The starting design is a 65-residue minibinder modelled against a single-stranded DNA binding protein from Caudoviricetes, the tailed phages. The target sequence may represent one domain of that protein.

Target: MEKLSFTGHRPQYLGGFSPEAKRRLYTFAHRRLLRLETDTEIWVGCALGFDMAIATAAIEQGHRVVSCLPFPGFNKLWKISSVFELDGLLNKSHEVHIVTSKEDWVHMDGQEVFALNKRNHFMVDNTDRLVALCCGAPSGTQNCIDYAYKNGKSIEHWWKDWQRFNERNKIKARK

Starting design: MKKYQYIVYYYPGKTDDGIVKYVVTLFIPPVSEPNKYKVFVKTVDTKEDAEKLVKKLRELVESLN

In silico complex, binder last:
Amino acid sequence: MEKLSFTGHRPQYLGGFSPEAKRRLYTFAHRRLLRLETDTEIWVGCALGFDMAIATAAIEQGHRVVSCLPFPGFNKLWKISSVFELDGLLNKSHEVHIVTSKEDWVHMDGQEVFALNKRNHFMVDNTDRLVALCCGAPSGTQNCIDYAYKNGKSIEHWWKDWQRFNERNKIKARK
Amino acid sequence: MKKYQYIVYYYPGKTDDGIVKYVVTLFIPPVSEPNKYKVFVKTVDTKEDAEKLVKKLRELVESLN
Repeated sequence: MEKLSFTGHRPQYLGGFSPEAKRRLYTFAHRRLLRLETDTEIWVGCALGFDMAIATAAIEQGHRVVSCLPFPGFNKLWKISSVFELDGLLNKSHEVHIVTSKEDWVHMDGQEVFALNKRNHFMVDNTDRLVALCCGAPSGTQNCIDYAYKNGKSIEHWWKDWQRFNERNKIKARK
Repeated sequence: MKKYQYIVYYYPGKTDDGIVKYVVTLFIPPVSEPNKYKVFVKTVDTKEDAEKLVKKLRELVESLN
């Protein structure tokens, strides 16, 4: 069983927060995942955007999903509808990890970025390869890519595929 | 004897209209699969209600150990 970690941008880089942008990202993720063997185990960080799209599509396609949360309350100030979407995905996940416990978190005031990176590194360390949806801008996604590279993990980049997917949709919309 | 390793906490969330509510979350593993959490989520209107519910859930889970 191959294990794949997924890392990618938040909605701001992926067309925004509209229902249409979310549906487009989901359609992309779903189509890309069909290229994988069904017994591939899918690891996600549960951030809004690419992570949630991958998790949703992977569960629908019958993959084992491993969800890795960085710390308790990482999703503060999310819309309540998104909180309940995550709840549903977590209850359908094969495993759920909370990488930084509450006991450890008490000493990390102002260090949310560290806990987010620690979650990404945990995912990379426990999987065979990384799949990334990243435009190359400085980000937690780029940090995850850099970590995977330094640790000899293979990286598959989907940014060009995302761009091609969006170009095809513009052509179809024009007739 | 090892106790259940549950996690209970709360955090602010937003309604579609931007109103802040508080989300109370409980992670608890089933007896047969200690690495596989069940997640229970409930919203409450105030921080005080969230604190009270977290305390009650913690007491409940501890009483089962």

The binder lays three strands against the target. On the first, Ile7 touches target Ile98, Tyr9 and Tyr11 cover the loop around target Gly73, and Pro12 and Lys14 form backbone hydrogen bonds. On the second, Phe27 meets target Leu69, Leu90, Val96 and Ile98. On the third, Val39, Val41 and Thr43 follow the helical surface from target Ile80 to Asn91.

Every structure and binding outcome here is computed, and none is measured. Each mutant is built from and compared with the reference, the best design so far. Replacements are always in the binder.

## Mutant 1: Lys14 to Arg

Lys14 makes backbone hydrogen bonds with target Trp78 and Ile80. Does the binder attach better with Arg here?

Result: No, it is predicted to attach about as before, and the reference stays. Both bonds persist, and binder Val23 gains contact with target Val83. Backbone pairing probably depends little on which long, positive side chain is present.

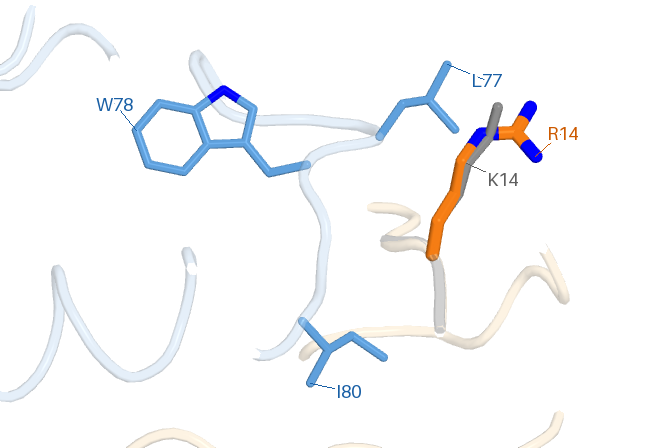
Lys14 to Arg near target Leu77, Trp78 and Ile80, with the old side chain gray, the new one orange and target residues blue, as in every close-up. Dashes in these pictures mark polar contacts in a single prediction; the discussion ignores those that don't recur across predictions.

## Mutant 2: Tyr11 to Phe

Tyr11 touches target Gly73, Asn75, Lys76 and Val83, hydrogen bonding to Asn75. Is the Phe version worth synthesizing for tighter binding?

Result: Likely yes. Predicted binding improves, and this becomes the reference. Phe11 keeps only Lys76 and Val83, and binder Pro12 loses its contacts. However, binder Tyr9 now hydrogen bonds to the target's Gly73 backbone, and binder Asp16 to target Ser81. Removing the hydroxyl may let the strand settle differently.

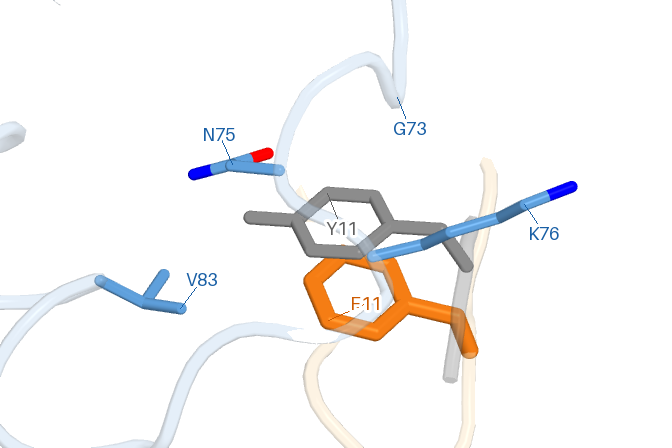
Tyr11 to Phe with target Gly73, Asn75, Lys76 and Val83.

## Mutant 3: Ile7 to Phe, Lys14 to Arg

Ile7 now rests on target Pro72, and Lys14 pairs with the backbone of target Ile80. Where does this mutant land relative to the reference?

Result: Above it in predicted binding, so both replacements carry forward. Phe7 spans target Pro72, Ile98 and Ser101, Arg14 keeps the pairing, and binder Phe27 gains target Leu90. The ring's wider reach may help, but Phe7 is not tested alone.

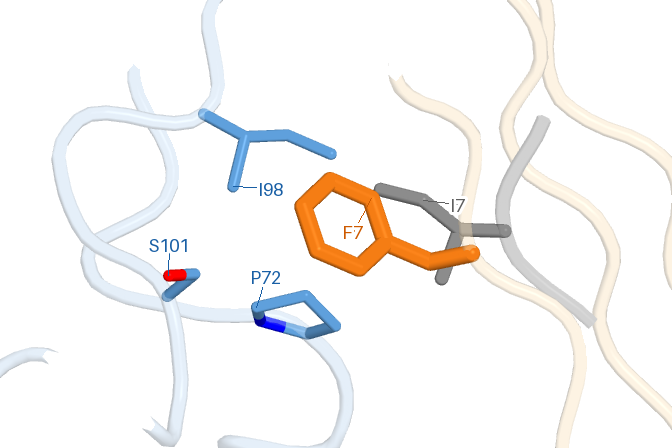
Ile7 to Phe with target Pro72, Ile98 and Ser101.

## Mutant 4: Gly13 to Ala, Lys42 to Met

Gly13 grazes target Ile80, and Lys42 grazes target Phe84. Do these replacements improve attachment?

Result: No, predicted attachment is about the same, and neither is kept. Ala13 rests against Ile80, Met42 stays marginal, and binder residues 5 to 7 reach target Lys102. These added contacts seem to count for little.

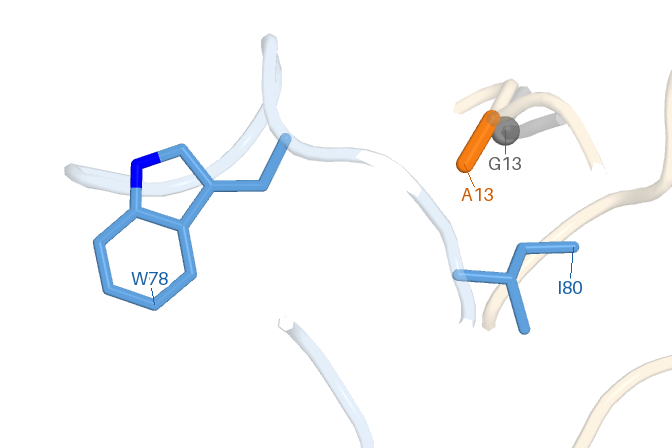
Gly13 to Ala with target Trp78 and Ile80.

## Mutant 5: Thr15 to Met, Lys36 to Met

Thr15 brushes target Ile80, while Lys36 forms a salt bridge with target Glu95. Is this pair worth making?

Result: No, it is predicted to bind far worse. The binder adopts a different pose, with Met15 on target Ile98 and Ser101 and Met36 lacking a steady partner. Losing the salt bridge may contribute, but the two effects cannot be separated.

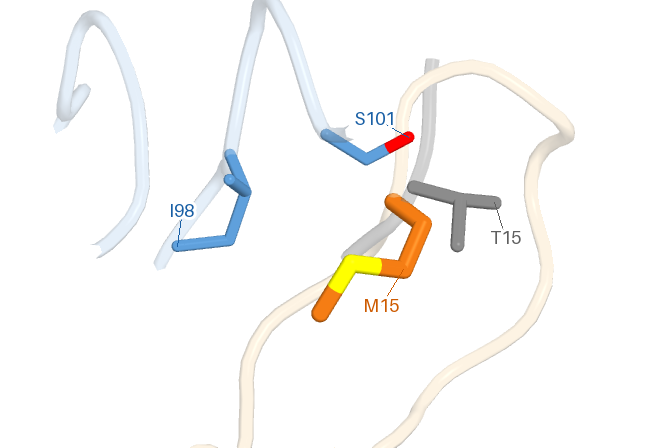
Thr15 to Met, shown by superposition, with target Ile98 and Ser101.

## Mutant 6: Val39 to Asn

Val39 lies against target Leu90. Where does Asn place the design?

Result: Below the reference in predicted binding. Asn39 hydrogen bonds to target Asp87 and Asn91, but the pose shifts and binder Tyr9 and Asp16 lose their hydrogen bonds. Polar contacts appear a poor trade for valine's nonpolar fit and preference for strands.

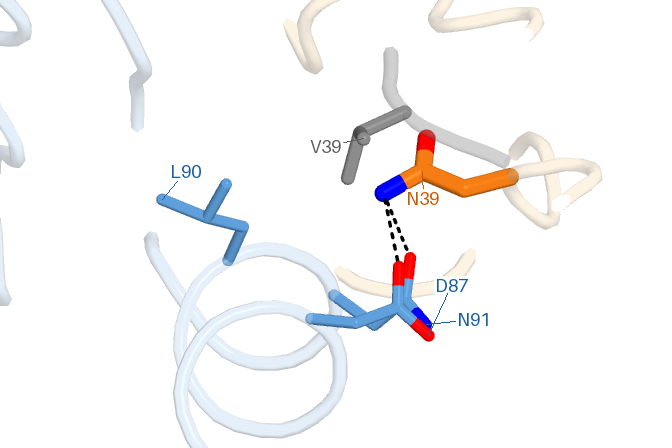
Val39 to Asn with target Asp87, Leu90 and Asn91.

## Mutant 7: Asp16 to Lys

Asp16, in a loop, hydrogen bonds to target Ser81. Does the binder hold on better with Lys?

Result: No, its predicted hold is far weaker. Lys16 finds no steady contact. A long, positive side chain probably cannot stand in for a short carboxylate that accepts a hydrogen bond.

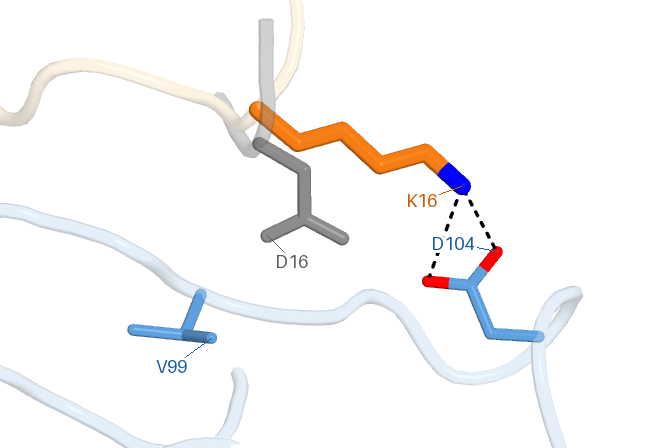
Asp16 to Lys, shown by superposition, with target Val99 and Asp104.

## Mutant 8: Val41 to Tyr

Val41 sits against target Phe84 and Asp87. Is the Tyr mutant worth synthesizing?

Result: No, predicted binding is much worse. Tyr41 touches the same two residues, so the contacts alone do not explain the drop. The ring may be too bulky where strand meets helix.

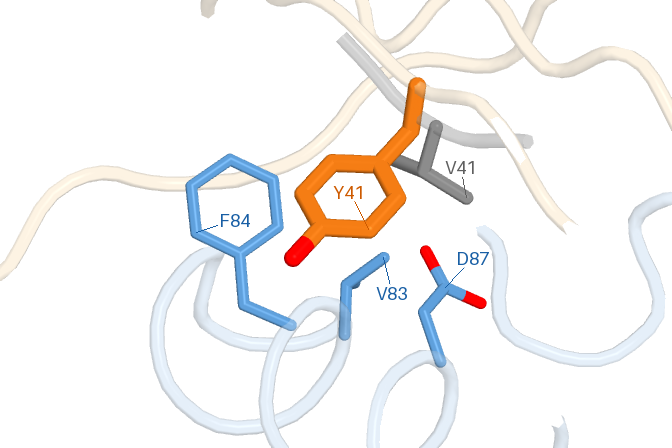
Val41 to Tyr with target Val83, Phe84 and Asp87.

## Mutant 9: Asp16 to His

His offers a polar ring in place of the carboxylate that bonds to target Ser81. Where does this mutant rank?

Result: Far below the reference in predicted binding. The pose changes, leaving His16 just skimming target Ile98. As with Lys, the Ser81 bond disappears, suggesting that it helps position the binder.

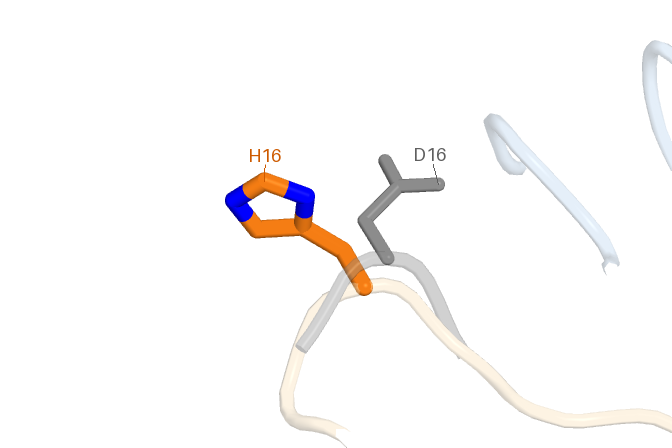
Asp16 to His, shown by superposition, with no target residue near enough to draw.

## Mutant 10: Phe11 to Glu, Val39 to Lys

Phe11 covers target Lys76 and Val83, and Val39 touches target Leu90. Do two charged side chains improve attachment?

Result: No, modelled attachment is far poorer. Glu11 touches Gly73 and Lys76 but leaves Val83. Lys39 keeps Leu90, forms a salt bridge with target Asp87 and bonds to Asn91, while binder Asp16 and Tyr37 lose hydrogen bonds. Either new charge could be unsettling a partly nonpolar surface.

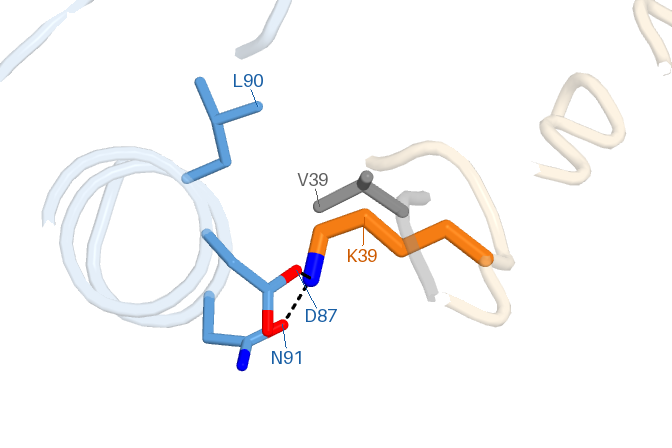
Val39 to Lys with target Asp87, Leu90 and Asn91.

## Mutant 11: Pro29 to Arg

Pro29, on the second strand, has no steady contact with the target. Is the Arg version worth making?

Result: Likely yes. It is predicted to bind better and becomes the reference. Arg29 has no steady contact either, but binder Asn35 now hydrogen bonds to target Glu95 and the Val96 backbone, while binder Lys36 stops resting on Glu95. The effect looks indirect: removing a rigid proline may free the following loop.

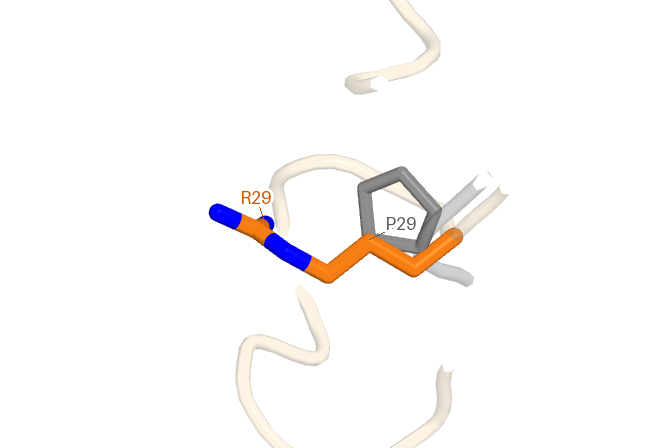
Pro29 to Arg, with no target residue near enough to draw.

## Mutant 12: Val41 to Arg, Thr43 to Trp

Val41 contacts target Phe84 and Asp87, and Thr43 contacts target Ile80 and Phe84. Where does this pair land?

Result: Far below the reference, by prediction. Both keep their partners, and Arg41 adds target Val83 and a salt bridge with Asp87, but binder Lys21 leaves Ile80. Crowding would fit the Tyr41 result, though either replacement could be responsible.

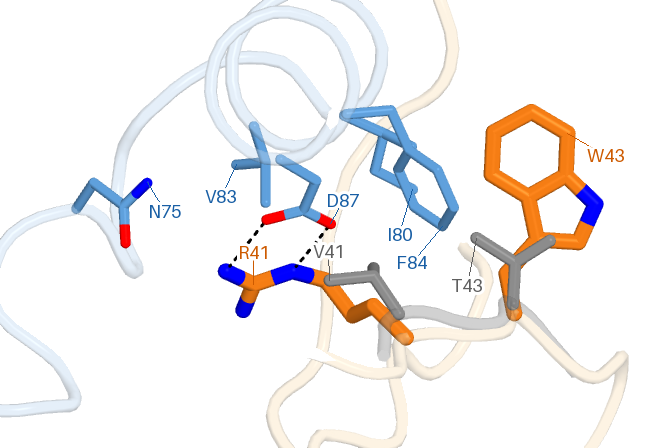
Val41 to Arg and Thr43 to Trp with target Asn75, Ile80, Val83, Phe84 and Asp87.

## Mutant 13: Phe7 to Ile, Arg14 to Ile

Phe7 touches target Pro72, Ile98 and Ser101, and Arg14 pairs with the target's Ile80 backbone. Does the binder attach better with Ile at both?

Result: No, it is predicted to attach about as before, and the reference stays. Ile7 keeps only Pro72, while Ile14 preserves the pairing. This weakens the case that the Phe7 ring explains mutant 3, although the two replacements could offset each other.

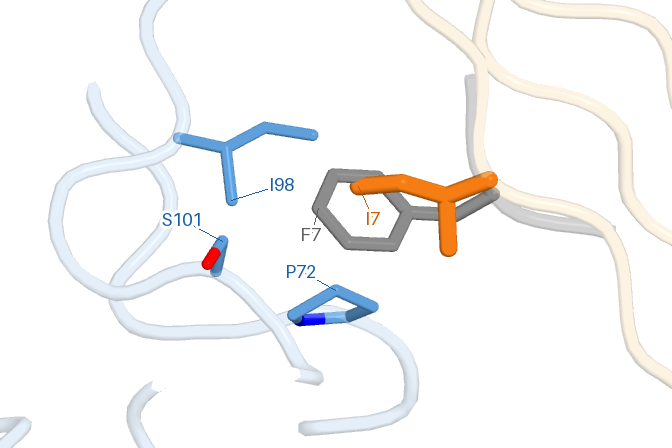
Phe7 to Ile with target Pro72, Ile98 and Ser101.

## Mutant 14: Asp16 to Ser

Ser is small, polar and uncharged, and replaces the Asp bonded to target Ser81. Is it worth synthesizing?

Result: No, computed binding is far worse. Ser16 has no steady partner. Since Lys and His also lose the bond, polarity alone seems insufficient, and aspartate's particular reach and charge probably matter.

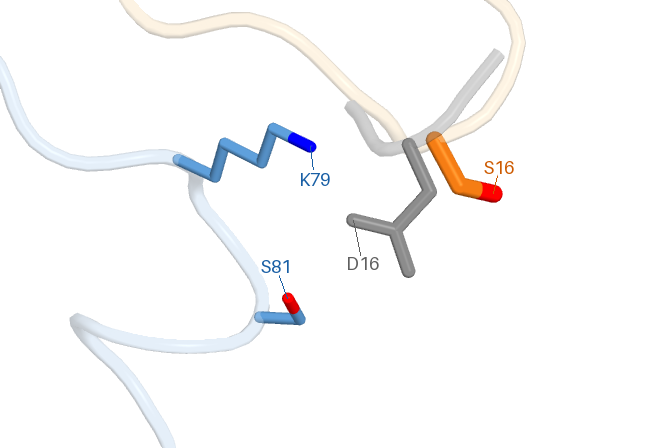
Asp16 to Ser with target Lys79 and Ser81.

## Mutant 15: Tyr9 to Phe

Tyr9 lies on target Pro72 and Gly73 and hydrogen bonds to the Gly73 backbone. Where does Phe leave the design?

Result: On par in predicted binding, so Tyr9 stays. Phe9 loses the bond but keeps both packing partners and adds target Trp105. The hydroxyl appears dispensable when the ring remains.

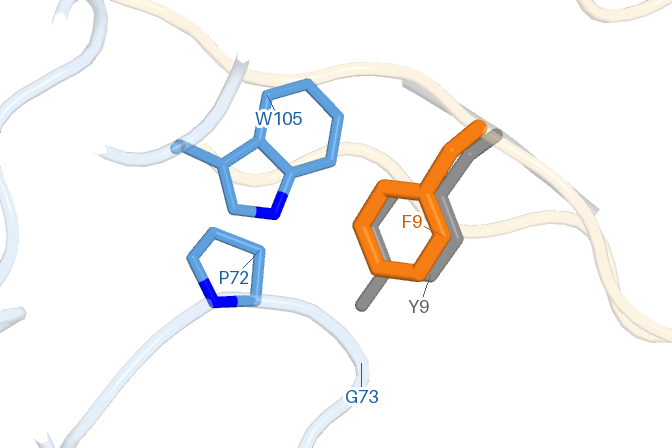
Tyr9 to Phe with target Pro72, Gly73 and Trp105.

## Mutant 16: Phe7 to Met, Lys36 to Ile

Phe7 spans target Pro72, Ile98 and Ser101, and Lys36 now bonds to the backbone of target His94. Does this pair attach better?

Result: No, it is predicted to attach less well. Met7 trades Ser101 for target Lys102, Ile36 only brushes target Glu95 and Val96, and binder Asn35 loses its Glu95 bond. The loop's lost hydrogen bonds are a plausible cause, though Met7 may contribute.

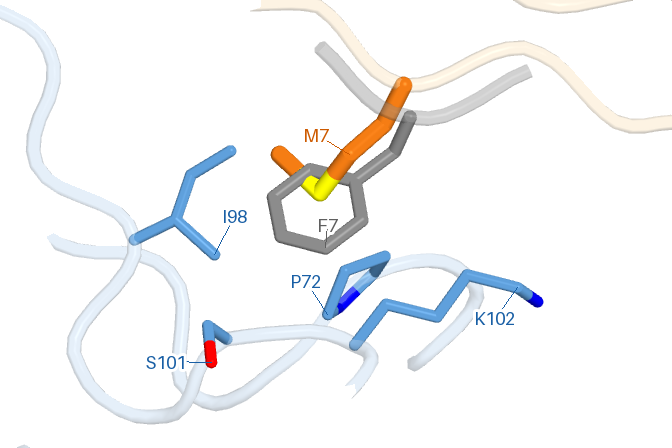
Phe7 to Met with target Pro72, Ile98, Ser101 and Lys102.

## Mutant 17: Phe7 to His

His puts a smaller, polar ring where Phe7 meets target Pro72, Ile98 and Ser101. Is it worth making?

Result: Probably not, as predicted binding looks unchanged, and Phe7 stays. His7 keeps Pro72 and Ser101 but loses Ile98, suggesting that this position need not reach Ile98.

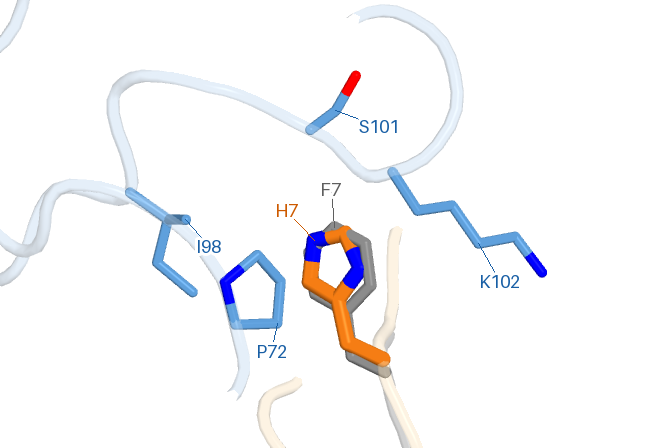
Phe7 to His with target Pro72, Ile98, Ser101 and Lys102.

## Mutant 18: Tyr9 to Leu, Phe11 to Ala

Tyr9 covers target Pro72 and Gly73, and Phe11 covers target Lys76 and Val83. Where does the design land with both replaced?

Result: Below the reference in predicted binding. Leu9 retains only Pro72 and Ala11 only Lys76, while binder Phe27 leaves target Leu90. The smaller side chains probably cover too little surface, though their shares of the loss are unknown.

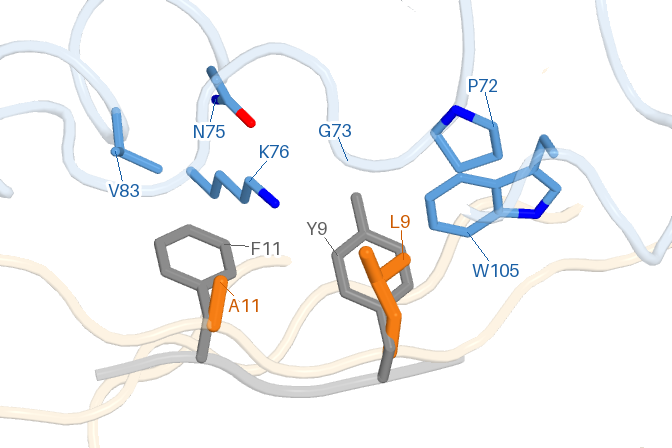
Tyr9 to Leu and Phe11 to Ala with target Pro72, Gly73, Asn75, Lys76, Val83 and Trp105.

## Mutant 19: Tyr9 to Pro, Val39 to Arg

Tyr9 contacts target Pro72 and Gly73. Val39 touches target Asp87 and Leu90, and its backbone bonds to Asn91. Do these replacements improve attachment?

Result: No, predicted attachment is far weaker. Pro9 keeps only Pro72. Arg39 forms a salt bridge with Asp87 and still contacts Leu90 and Asn91, but binder Phe27 leaves Leu90. Proline may distort the strand, and Arg may crowd its neighbors; neither is tested alone.

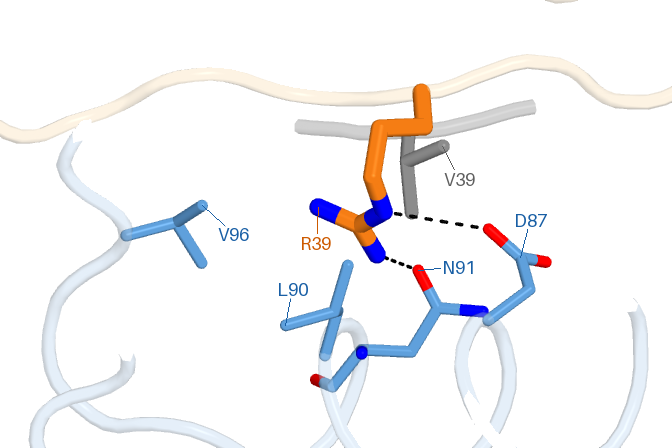
Val39 to Arg with target Asp87, Leu90, Asn91 and Val96.

## The final design

The best design is mutant 11, carrying Ile7 to Phe, Tyr11 to Phe, Lys14 to Arg and Pro29 to Arg. It is predicted to bind far better than the start, with a confidently modelled interface.

Final design: MKKYQYFVYYFPGRTDDGIVKYVVTLFIRPVSEPNKYKVFVKTVDTKEDAEKLVKKLRELVESLN

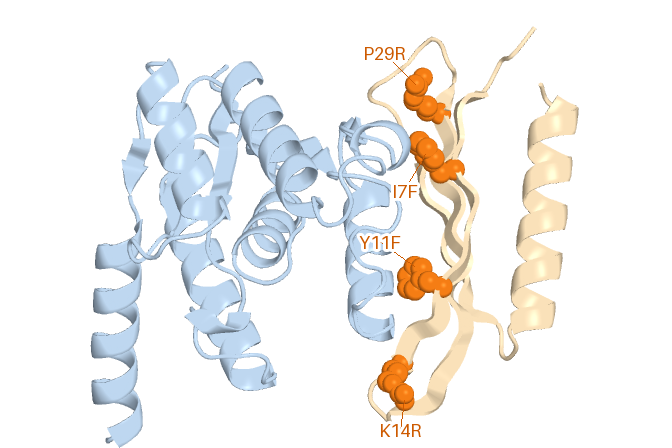
The final complex, with the target pale blue, the binder pale orange and side chains that differ from the start as orange spheres.

## What this target wants

The predictions favor Asp at binder position 16, bonded to target Ser81, over Lys, His or Ser. They also favor rings on the first strand: Tyr or Phe at 9 against target Pro72 and Gly73, and Phe at 11 against target Lys76 and Val83. Positions 7 and 14 appear more tolerant, with 14 contributing through its backbone.

Along the target's helical face, the predictions favor compact side chains, with Val39, Val41 and Thr43 retained. Binder Phe27 covers target Leu69, Leu90 and Ile98, though no alternative is tested. Arg is favored over Pro at 29, apparently helping binder Asn35, Lys36 and Tyr37 hydrogen bond along target His94 to Val96.

The models argue against Asn at 39, bulk at 41 and, less certainly, nonpolar replacements at 36. They also discourage reaching for target Asp87 with Lys or Arg: each such mutant, always carrying a second replacement, forms the salt bridge yet is predicted to bind far worse.